Client: The target is a zinc finger CHC2-type domain-containing protein from a Planctomycetota bacterium: MPGVDFDLLRSEITMQQVLDEIGFRATHRDGDQLRGPCQVHGSTSPHSRACSVNLREGRYYCHKCKSHGNQLELYAAVKNTTVYQAAVDLCHALGRDVPWITRW

The starting nanobody, numbered sequentially along its chain, is: EVQLVESGGGLVQPGGSLRLSCAASGGAIHSYVMGWFRQAPGKEREFVAAIIVVLGPTWYADSVKGRFTISADNSKNTAYLQMNSLKPEDTAVYYCAKRDYRGNQDWGQGTLVTVSS

Computed backbone of the complex, before any changes:
């Protein structure tokens, strides 16, 4: 079925690149583990540690709103869009082509 | 799991038109690729059309380009296949399908289209 190559995107777009695109500011860092304000529900304090991010695993979890997932799901959740729209928007923001699948 | 129910199949003369519907439940179609496939007796299931609902891009098999149009209506959570200029070769069971970004696919039960004099 036609669509977007999400496996390729998950392997080529890093969590760090997504964090940079959404303007995530870590308030705490321990190796690959980050904590900071959650941009999904909109933390009110700039010192918030509600959102946990693991850079190595490419996963996030907000302890307040319970939003979680991979880096593509994080971008989609922050922008309040579908993962399909997030993939296109991320590719454009990072200056790369959208990896379409045209095989059926 | 997303449930897909096709409707609109039937008997039509060559040159006629039909509109197939695929009503979805258990998920919003704007999050998916929605597609139509068909299977004629004794043949393998073949791709007909697809749409990435939220983005708008469409794909068509060469055999149906210019005659068939896929569309979606988010308010009814339904995808459509408008089939014009139907030919006997279009006779098949038509299946609706969805694919999400994780690669999960769900299929409808199929609706029979017969194009005959």
């Amino acid at each position: 079925m036609p669509g977007v190559d999400f496996d390729l995107l998950r392997s080529e777009i890093t969590m760090q690149q997504v964090l940079d695109e959404i303007g995530f500011r870590a308030t705490h860092r321990d190796g690959d583990q980050l904590r900071g304000p959650c941009q999904v529900h909109g933390s009110t304090s700039p010192h918030s540690r509600a959102c946990s991010v693991n850079l190595r695993e490419g996963r996030y979890y907000c302890h307040k709103c319970k939003s979680h997932g991979n880096q593509l799901e994080l971008y989609a959740a922050v922008k309040n869009t579908t993962v399909y729209q997030a993939a296109v928007d991320l590719c454009h923001a990072l200056g790369r082509d959208v990896p379409w699948i045209t095989r059926w | 799991e997303v449930q897909l129910v096709e409707s609109g199949g039937g008997l039509v003369q060559p040159g006629g038109s039909l509109r197939l519907s695929c009503a979805a439940s258990g998920g919003a179609i704007h999050s998916y690729v929605m597609g139509w496939f068909r299977q004629a007796p004794g043949k393998e299931r073949e791709f007909v059309a697809a749409i990435i609902v939220v983005l708008g891009p469409t794909w068509y098999a060469d055999s149906v380009k210019g005659r068939f149009t896929i569309s979606a209506d988010n308010s009814k959570n339904t995808a459509y296949l408008q089939m014009n200029s139907l030919k006997p070769e279009d006779t098949a069971v038509y299946y609706c399908a969805k694919r999400d970004y994780r690669g999960n696919q769900d299929w409808g039960q199929g609706t029979l289209v017969t194009v005959s004099s």

Consultant: All structures and binding changes here are computational predictions, not experimental observations.

Client: The first step is P57F, in CDR2. What happens?

Consultant: Predicted affinity is essentially unchanged. Pro57 only grazes the target's Trp100, whereas phenylalanine rests against it. Elsewhere, binder Phe37 gains contact with target Trp104, while binder Leu55 loses target Tyr84. The starting design remains the reference, the best so far, on which each step builds.

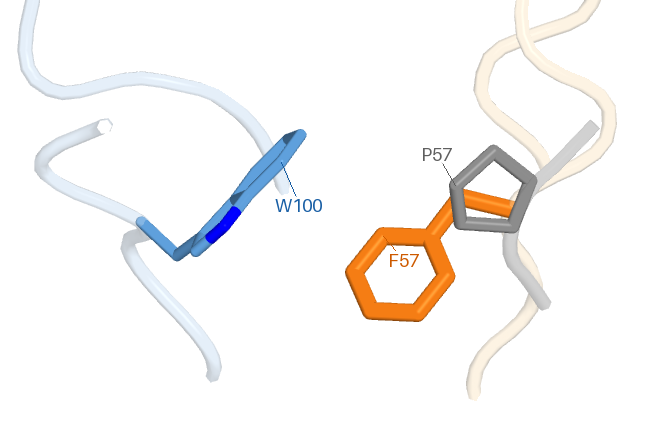
P57F beside target Trp100, with the old side chain gray, the new one orange and the target's residues blue. Throughout, dashed lines are the polar contacts of just the one model drawn; the text counts only contacts that most of the models share.

Client: What about L55P, in the same loop?

Consultant: It is predicted to boost binding and becomes the reference. Leu55 touches the target's Tyr84, Gln85, Val88 and Trp100. Proline keeps only Gln85 and Val88, but binder Asp100 gains a backbone hydrogen bond to target Tyr84. Proline's rigid ring may hold the loop in a favorable shape.

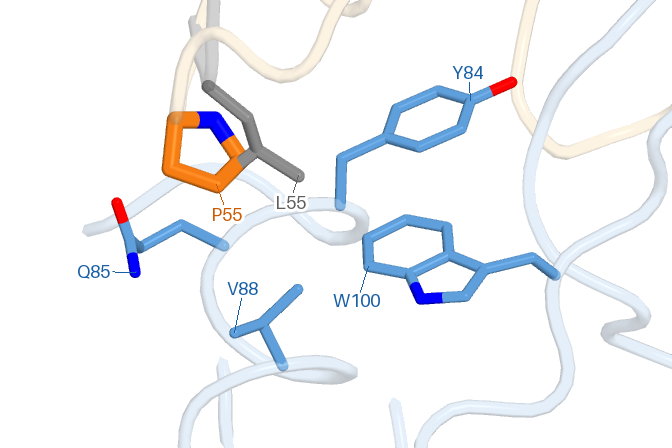
L55P with target Tyr84, Gln85, Val88 and Trp100.

Client: And I52V+P55G+Y101V?

Consultant: Predicted affinity falls sharply, and no reliable bound arrangement emerges. In the reference, Ile52 in CDR2 lies against target Gly3, Tyr84 and Trp100, while Tyr101 in CDR3 meets target Phe6, Glu73, Val83 and Tyr84, hydrogen-bonding to Glu73. Smaller valines probably leave gaps and glycine may loosen CDR2, but their effects cannot be separated.

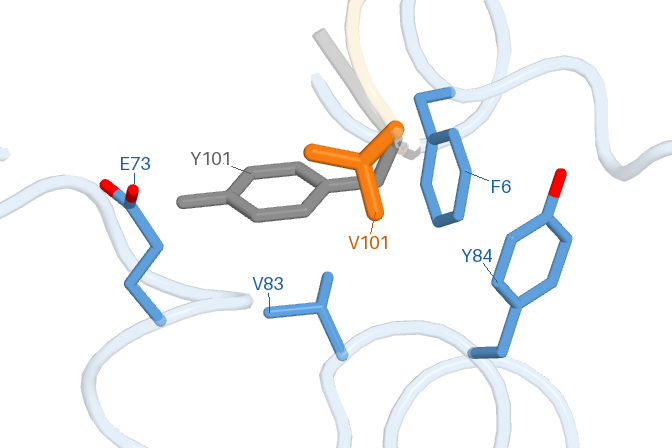
Y101V with target Phe6, Glu73, Val83 and Tyr84.

Client: How does V33M, in CDR1, fare?

Consultant: The predicted effect is strongly negative. Val33 sits against the target's Met1 and Tyr84; methionine reaches instead to its Pro2, Gly3 and Trp104, and binder Asp100's backbone hydrogen bond disappears. The longer side chain seems ill suited to a space that compact valine fills.

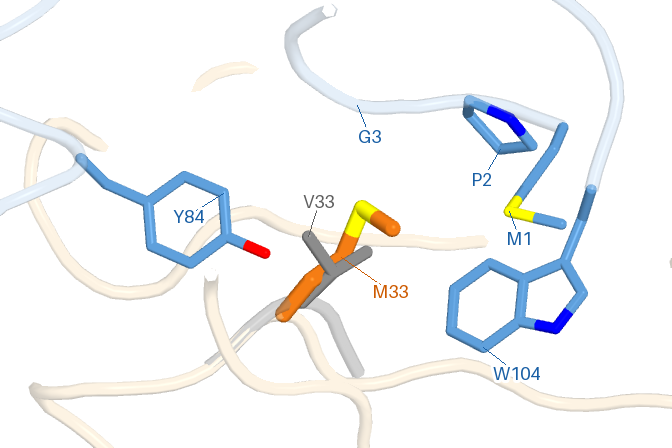
V33M with target Met1, Pro2, Gly3, Tyr84 and Trp104.

Client: What does V54G+P55V+Y101S do?

Consultant: It is predicted to diminish binding greatly. In CDR2, Gly54 gives up valine's contact with target Gln85, and Val55 trades target Val88 for Tyr84. Ser101 keeps target Phe6 and Val83 and adds a backbone hydrogen bond to Arg10, but loses Glu73 and Tyr84. Binder Asp100 also loses its hydrogen bond, and binder Arg102 approaches the target's similarly charged Arg59. Any of these could contribute.

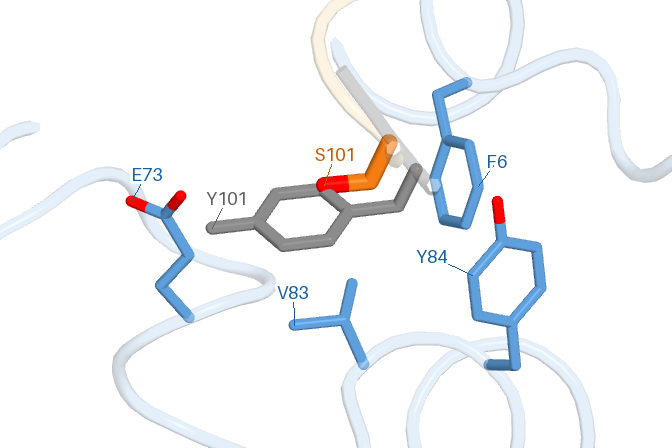
Y101S with target Phe6, Glu73, Val83 and Tyr84.

Client: How about V54I+K98R+R102T?

Consultant: Predicted affinity falls. Ile54 shifts from target Gln85 to Thr82, making a backbone hydrogen bond. In CDR3, position 98 still only brushes target Met1, and threonine forfeits Arg102's salt bridge with target Glu73. Losing that charge pair is a plausible cost, though this step does not isolate it.

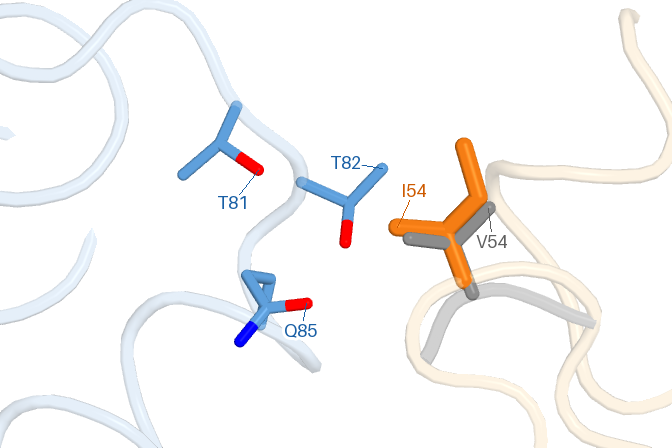
V54I with target Thr81, Thr82 and Gln85.

Client: What comes of I52V+P57G+Y101V?

Consultant: The predicted effect is very negative, with no dependable placement of the binder. Pro57, which rests on target Trp100 in the current reference, loses its ring. I52V and Y101V also appear together in an earlier large drop, which casts suspicion on them without singling out either.

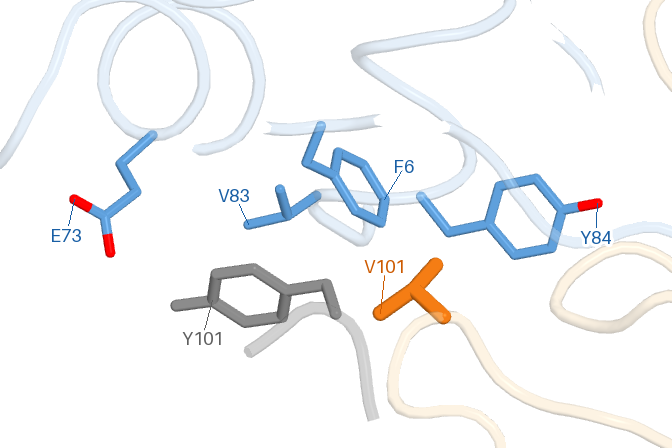
Y101V beside target Phe6, Glu73, Val83 and Tyr84.

Client: And Y32W+P55Y+D100V, across all three loops?

Consultant: Predicted affinity falls steeply, and the complex is too uncertain to assign new contacts. Tyr32 has only marginal contact with target Tyr84, the residue that binder Asp100's backbone bonds to. Changing both may disturb that area, or tyrosine may fit poorly where Pro55 meets target Gln85 and Val88.

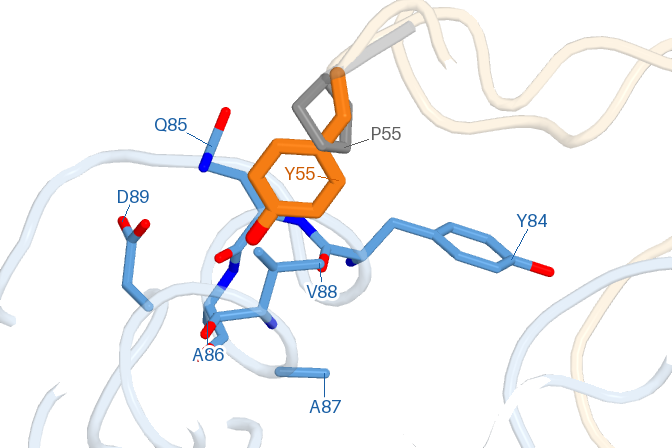
P55Y laid onto the reference pose, with target Tyr84, Gln85, Val88 and Asp89.

Client: What is the result of H30R+I52L+W59A?

Consultant: The combination is predicted to diminish binding. Position 30, in CDR1, stays at the fringe of target Thr82. Leu52 keeps target Tyr84 but exchanges Gly3 and Trp100 for Pro2, while Ala59 keeps target Pro2 and swaps Trp100 for Met1. The binder's Val33 and Phe37 lose target Met1, and its Phe47 loses target Pro2, suggesting a less favorable hold on the target's N-terminus.

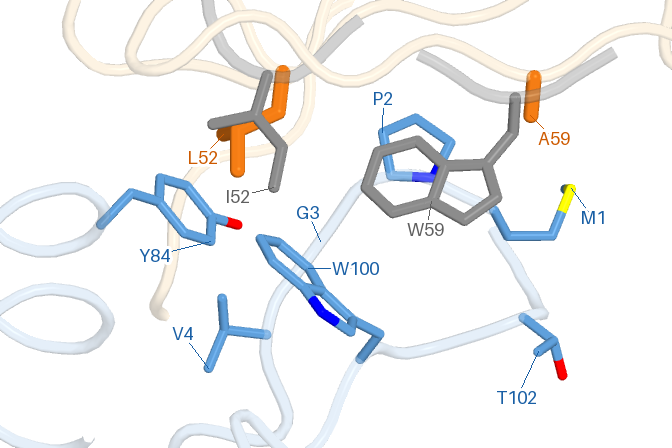
I52L+W59A with target Met1, Pro2, Gly3, Tyr84 and Trp100.

Client: What does Y101R do by itself?

Consultant: Predicted affinity falls a long way, and the binder finds no convincing position. Although arginine could in principle pair with target Glu73, a flexible, charged chain is probably a poor replacement for tyrosine's ring against target Phe6, Val83 and Tyr84.

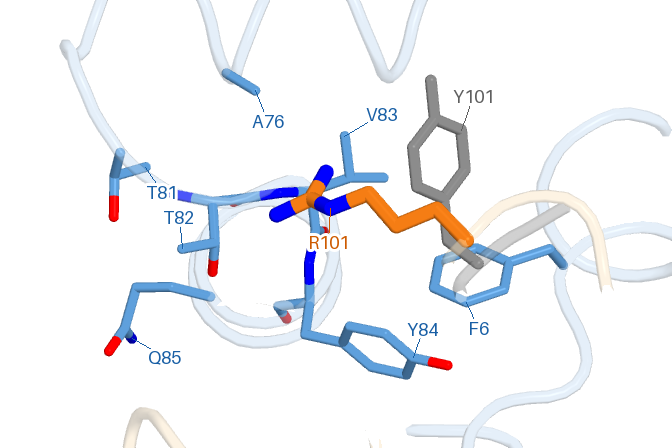
Y101R laid onto the reference pose, with target Phe6, Val83 and Tyr84.

Client: What about G35V, in CDR1?

Consultant: Its predicted effect is negative. Glycine hardly reaches target Met1; valine makes proper contact, but binder Val33 loses its own contact with that methionine. The added bulk may displace Met1 from a better position.

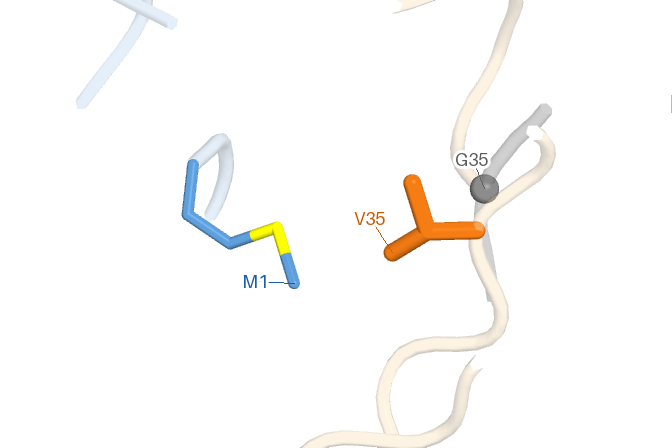
G35V with target Met1.

Client: How does D100P, in CDR3, turn out?

Consultant: Predicted affinity falls. The backbone hydrogen bond to target Tyr84 is gone, and neighboring binder Tyr101 loses contact with Tyr84 and moves its hydrogen bond from target Glu73 to Asn70. Proline lacks an amide hydrogen and restricts the backbone, so it probably reshapes this loop.

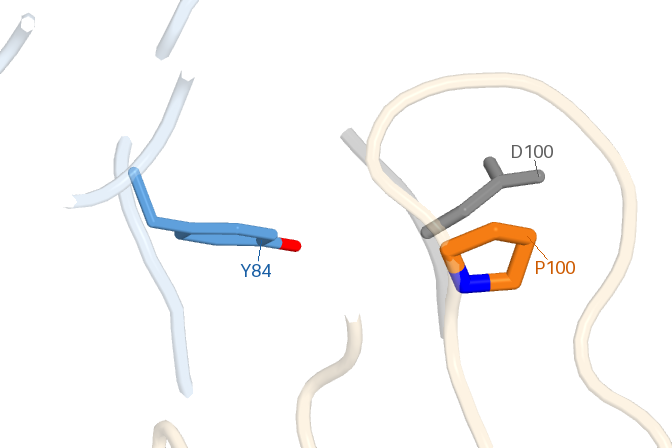
D100P with target Tyr84.

Client: And R99L, next door?

Consultant: This substitution is predicted to diminish binding severely. Arg99 lies against target Met1, and with leucine there is no trustworthy bound structure. Arginine's length or charge may matter, but that contact alone does not explain so large a loss.

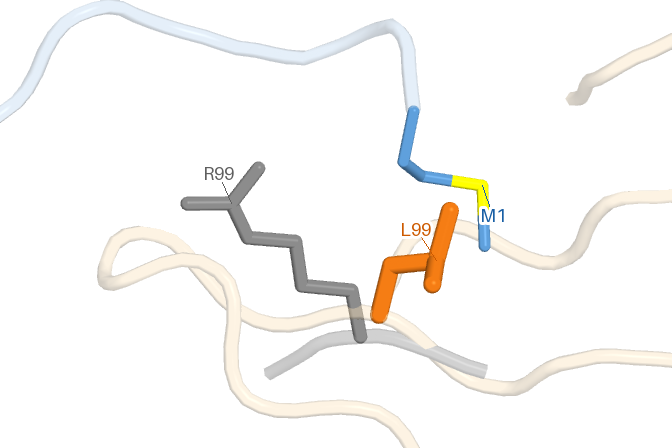
R99L laid onto the reference pose, with target Met1.

Client: What happens with H30R+K98Y+Y101W?

Consultant: Predicted affinity rises, and this becomes the reference. Trp101 covers target Phe6, Glu73, Val83 and Tyr84 as tyrosine does, without the hydrogen bond. Arg30 and Tyr98, like their predecessors, only skim target Thr82 and Met1 respectively. The contacts do not explain the gain.

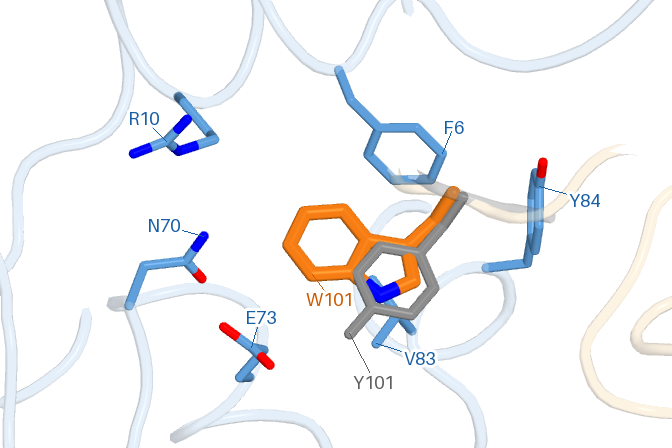
Y101W with target Phe6, Arg10, Asn70, Glu73, Val83 and Tyr84.

Client: How does Y98I+R99V+W101A compare?

Consultant: The predicted effect is heavily negative, leaving no credible bound arrangement. These CDR3 substitutions remove both the aromatic ring at 101 and the arginine beside target Met1. Earlier single substitutions suggest either loss could matter.

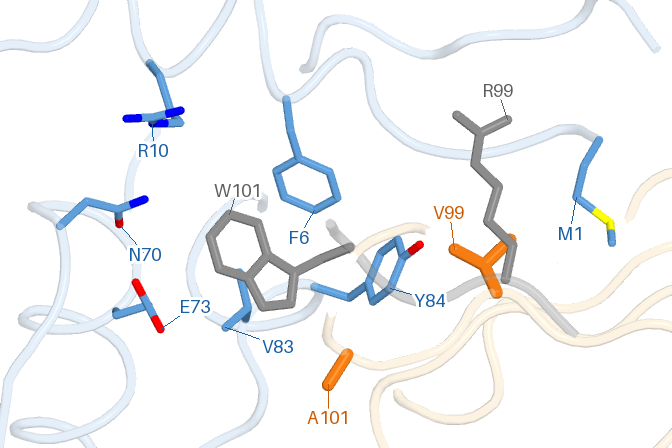
R99V+W101A laid onto the reference pose, with target Met1, Phe6, Glu73, Val83 and Tyr84.

Client: And W101Y alone?

Consultant: Predicted affinity holds about level, so the reference keeps Trp101. Tyrosine touches the same target residues and restores the hydrogen bond to Glu73. Either ring seems to serve, which suggests the earlier gain comes from H30R, K98Y or both.

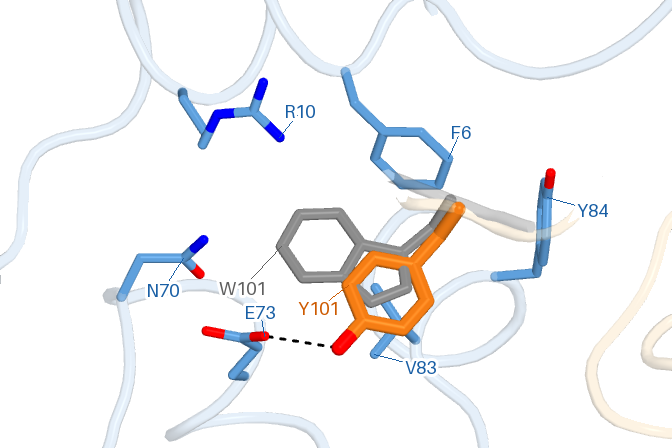
W101Y with target Phe6, Arg10, Asn70, Glu73, Val83 and Tyr84.

Client: What does P55F do in CDR2?

Consultant: It is predicted to diminish binding markedly. Phenylalanine keeps target Gln85 and Val88 and adds Tyr84, while binder Arg30 settles against target Thr82. The extra contacts apparently cannot replace proline's compact shape or backbone constraint.

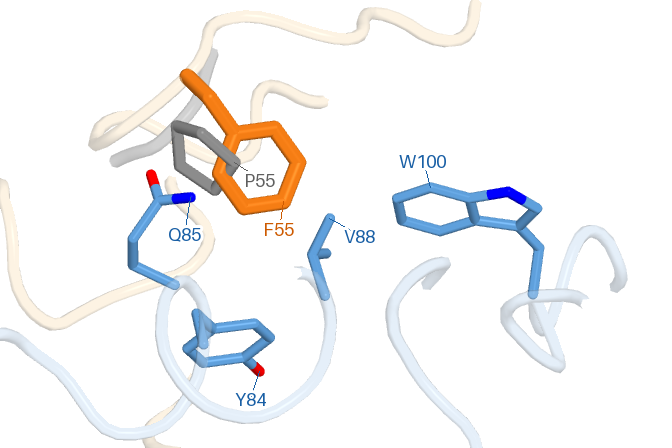
P55F with target Tyr84, Gln85, Val88 and Trp100.

Client: How about W59A on its own?

Consultant: The predicted effect is negative. Removing this CDR2 ring again trades target Trp100 for Met1, while binder Val33 and Phe37 lose Met1 and binder Phe47 loses target Pro2. Alanine alone thus reproduces much of the earlier rearrangement, suggesting that Trp59 helps position the target's N-terminus.

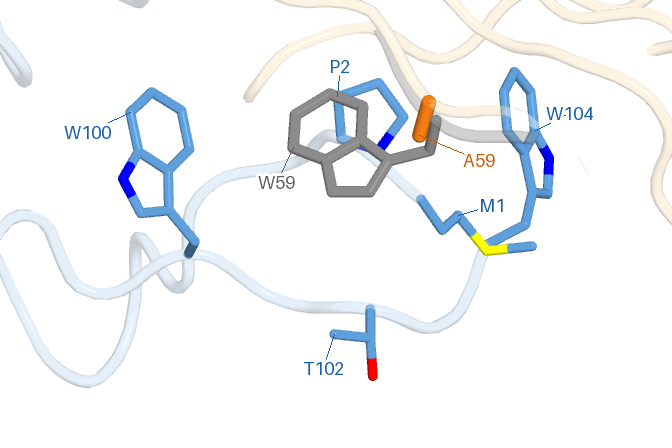
W59A with target Met1, Pro2, Trp100, Thr102 and Trp104.

Client: And P55R?

Consultant: Predicted affinity falls sharply. Arginine keeps target Gln85 and forms a salt bridge with Asp89, but loses Val88. As with phenylalanine, giving up proline seems to cost more than the new interaction returns.

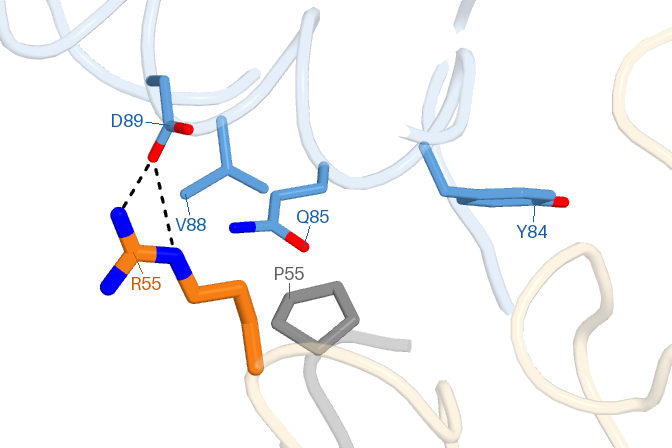
P55R with target Tyr84, Gln85, Val88 and Asp89.

Client: Which design comes out best overall?

Consultant: The one carrying H30R+L55P+K98Y+Y101W, with a confidently modelled interface and predicted affinity far above the start: EVQLVESGGGLVQPGGSLRLSCAASGGAIRSYVMGWFRQAPGKEREFVAAIIVVPGPTWYADSVKGRFTISADNSKNTAYLQMNSLKPEDTAVYYCAYRDWRGNQDWGQGTLVTVSS

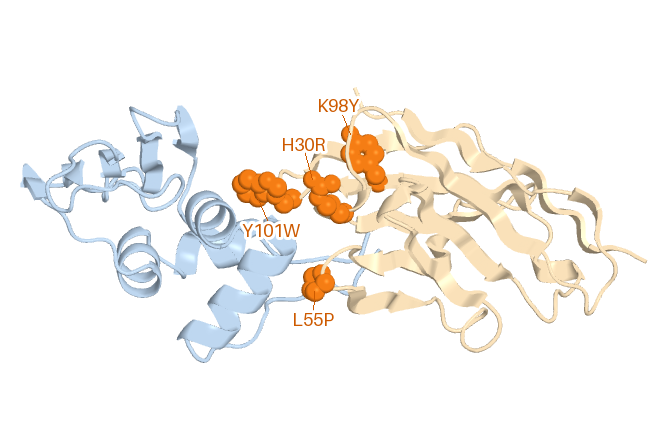
The final complex, with the target pale blue, the binder pale orange and the side chains that differ from the start as orange spheres.

Client: So what does this target want from a binder?

Consultant: The predictions favor an aromatic ring, tyrosine or tryptophan, at binder position 101, set against target Phe6, Glu73, Val83 and Tyr84. Around it, they favor keeping binder Arg99 beside target Met1, binder Asp100 with its backbone hydrogen bond, and probably binder Arg102 paired with target Glu73.

In CDR2, they favor compact, rigid Pro55 against the target helix, large Trp59 across target Pro2 and Trp100, and probably binder Ile52. The target's N-terminus seems best accommodated by the binder's small Val33 and Gly35, alongside framework Phe37 and Phe47. Binder Arg30 and Tyr98 appear worth keeping together, though their role is unexplained.

The predictions disfavor extra bulk at binder positions 33, 35 and 55, proline at 100, alanine at 59, leucine at 99, and arginine or probably small residues at 101. A new contact or salt bridge does not by itself raise predicted affinity.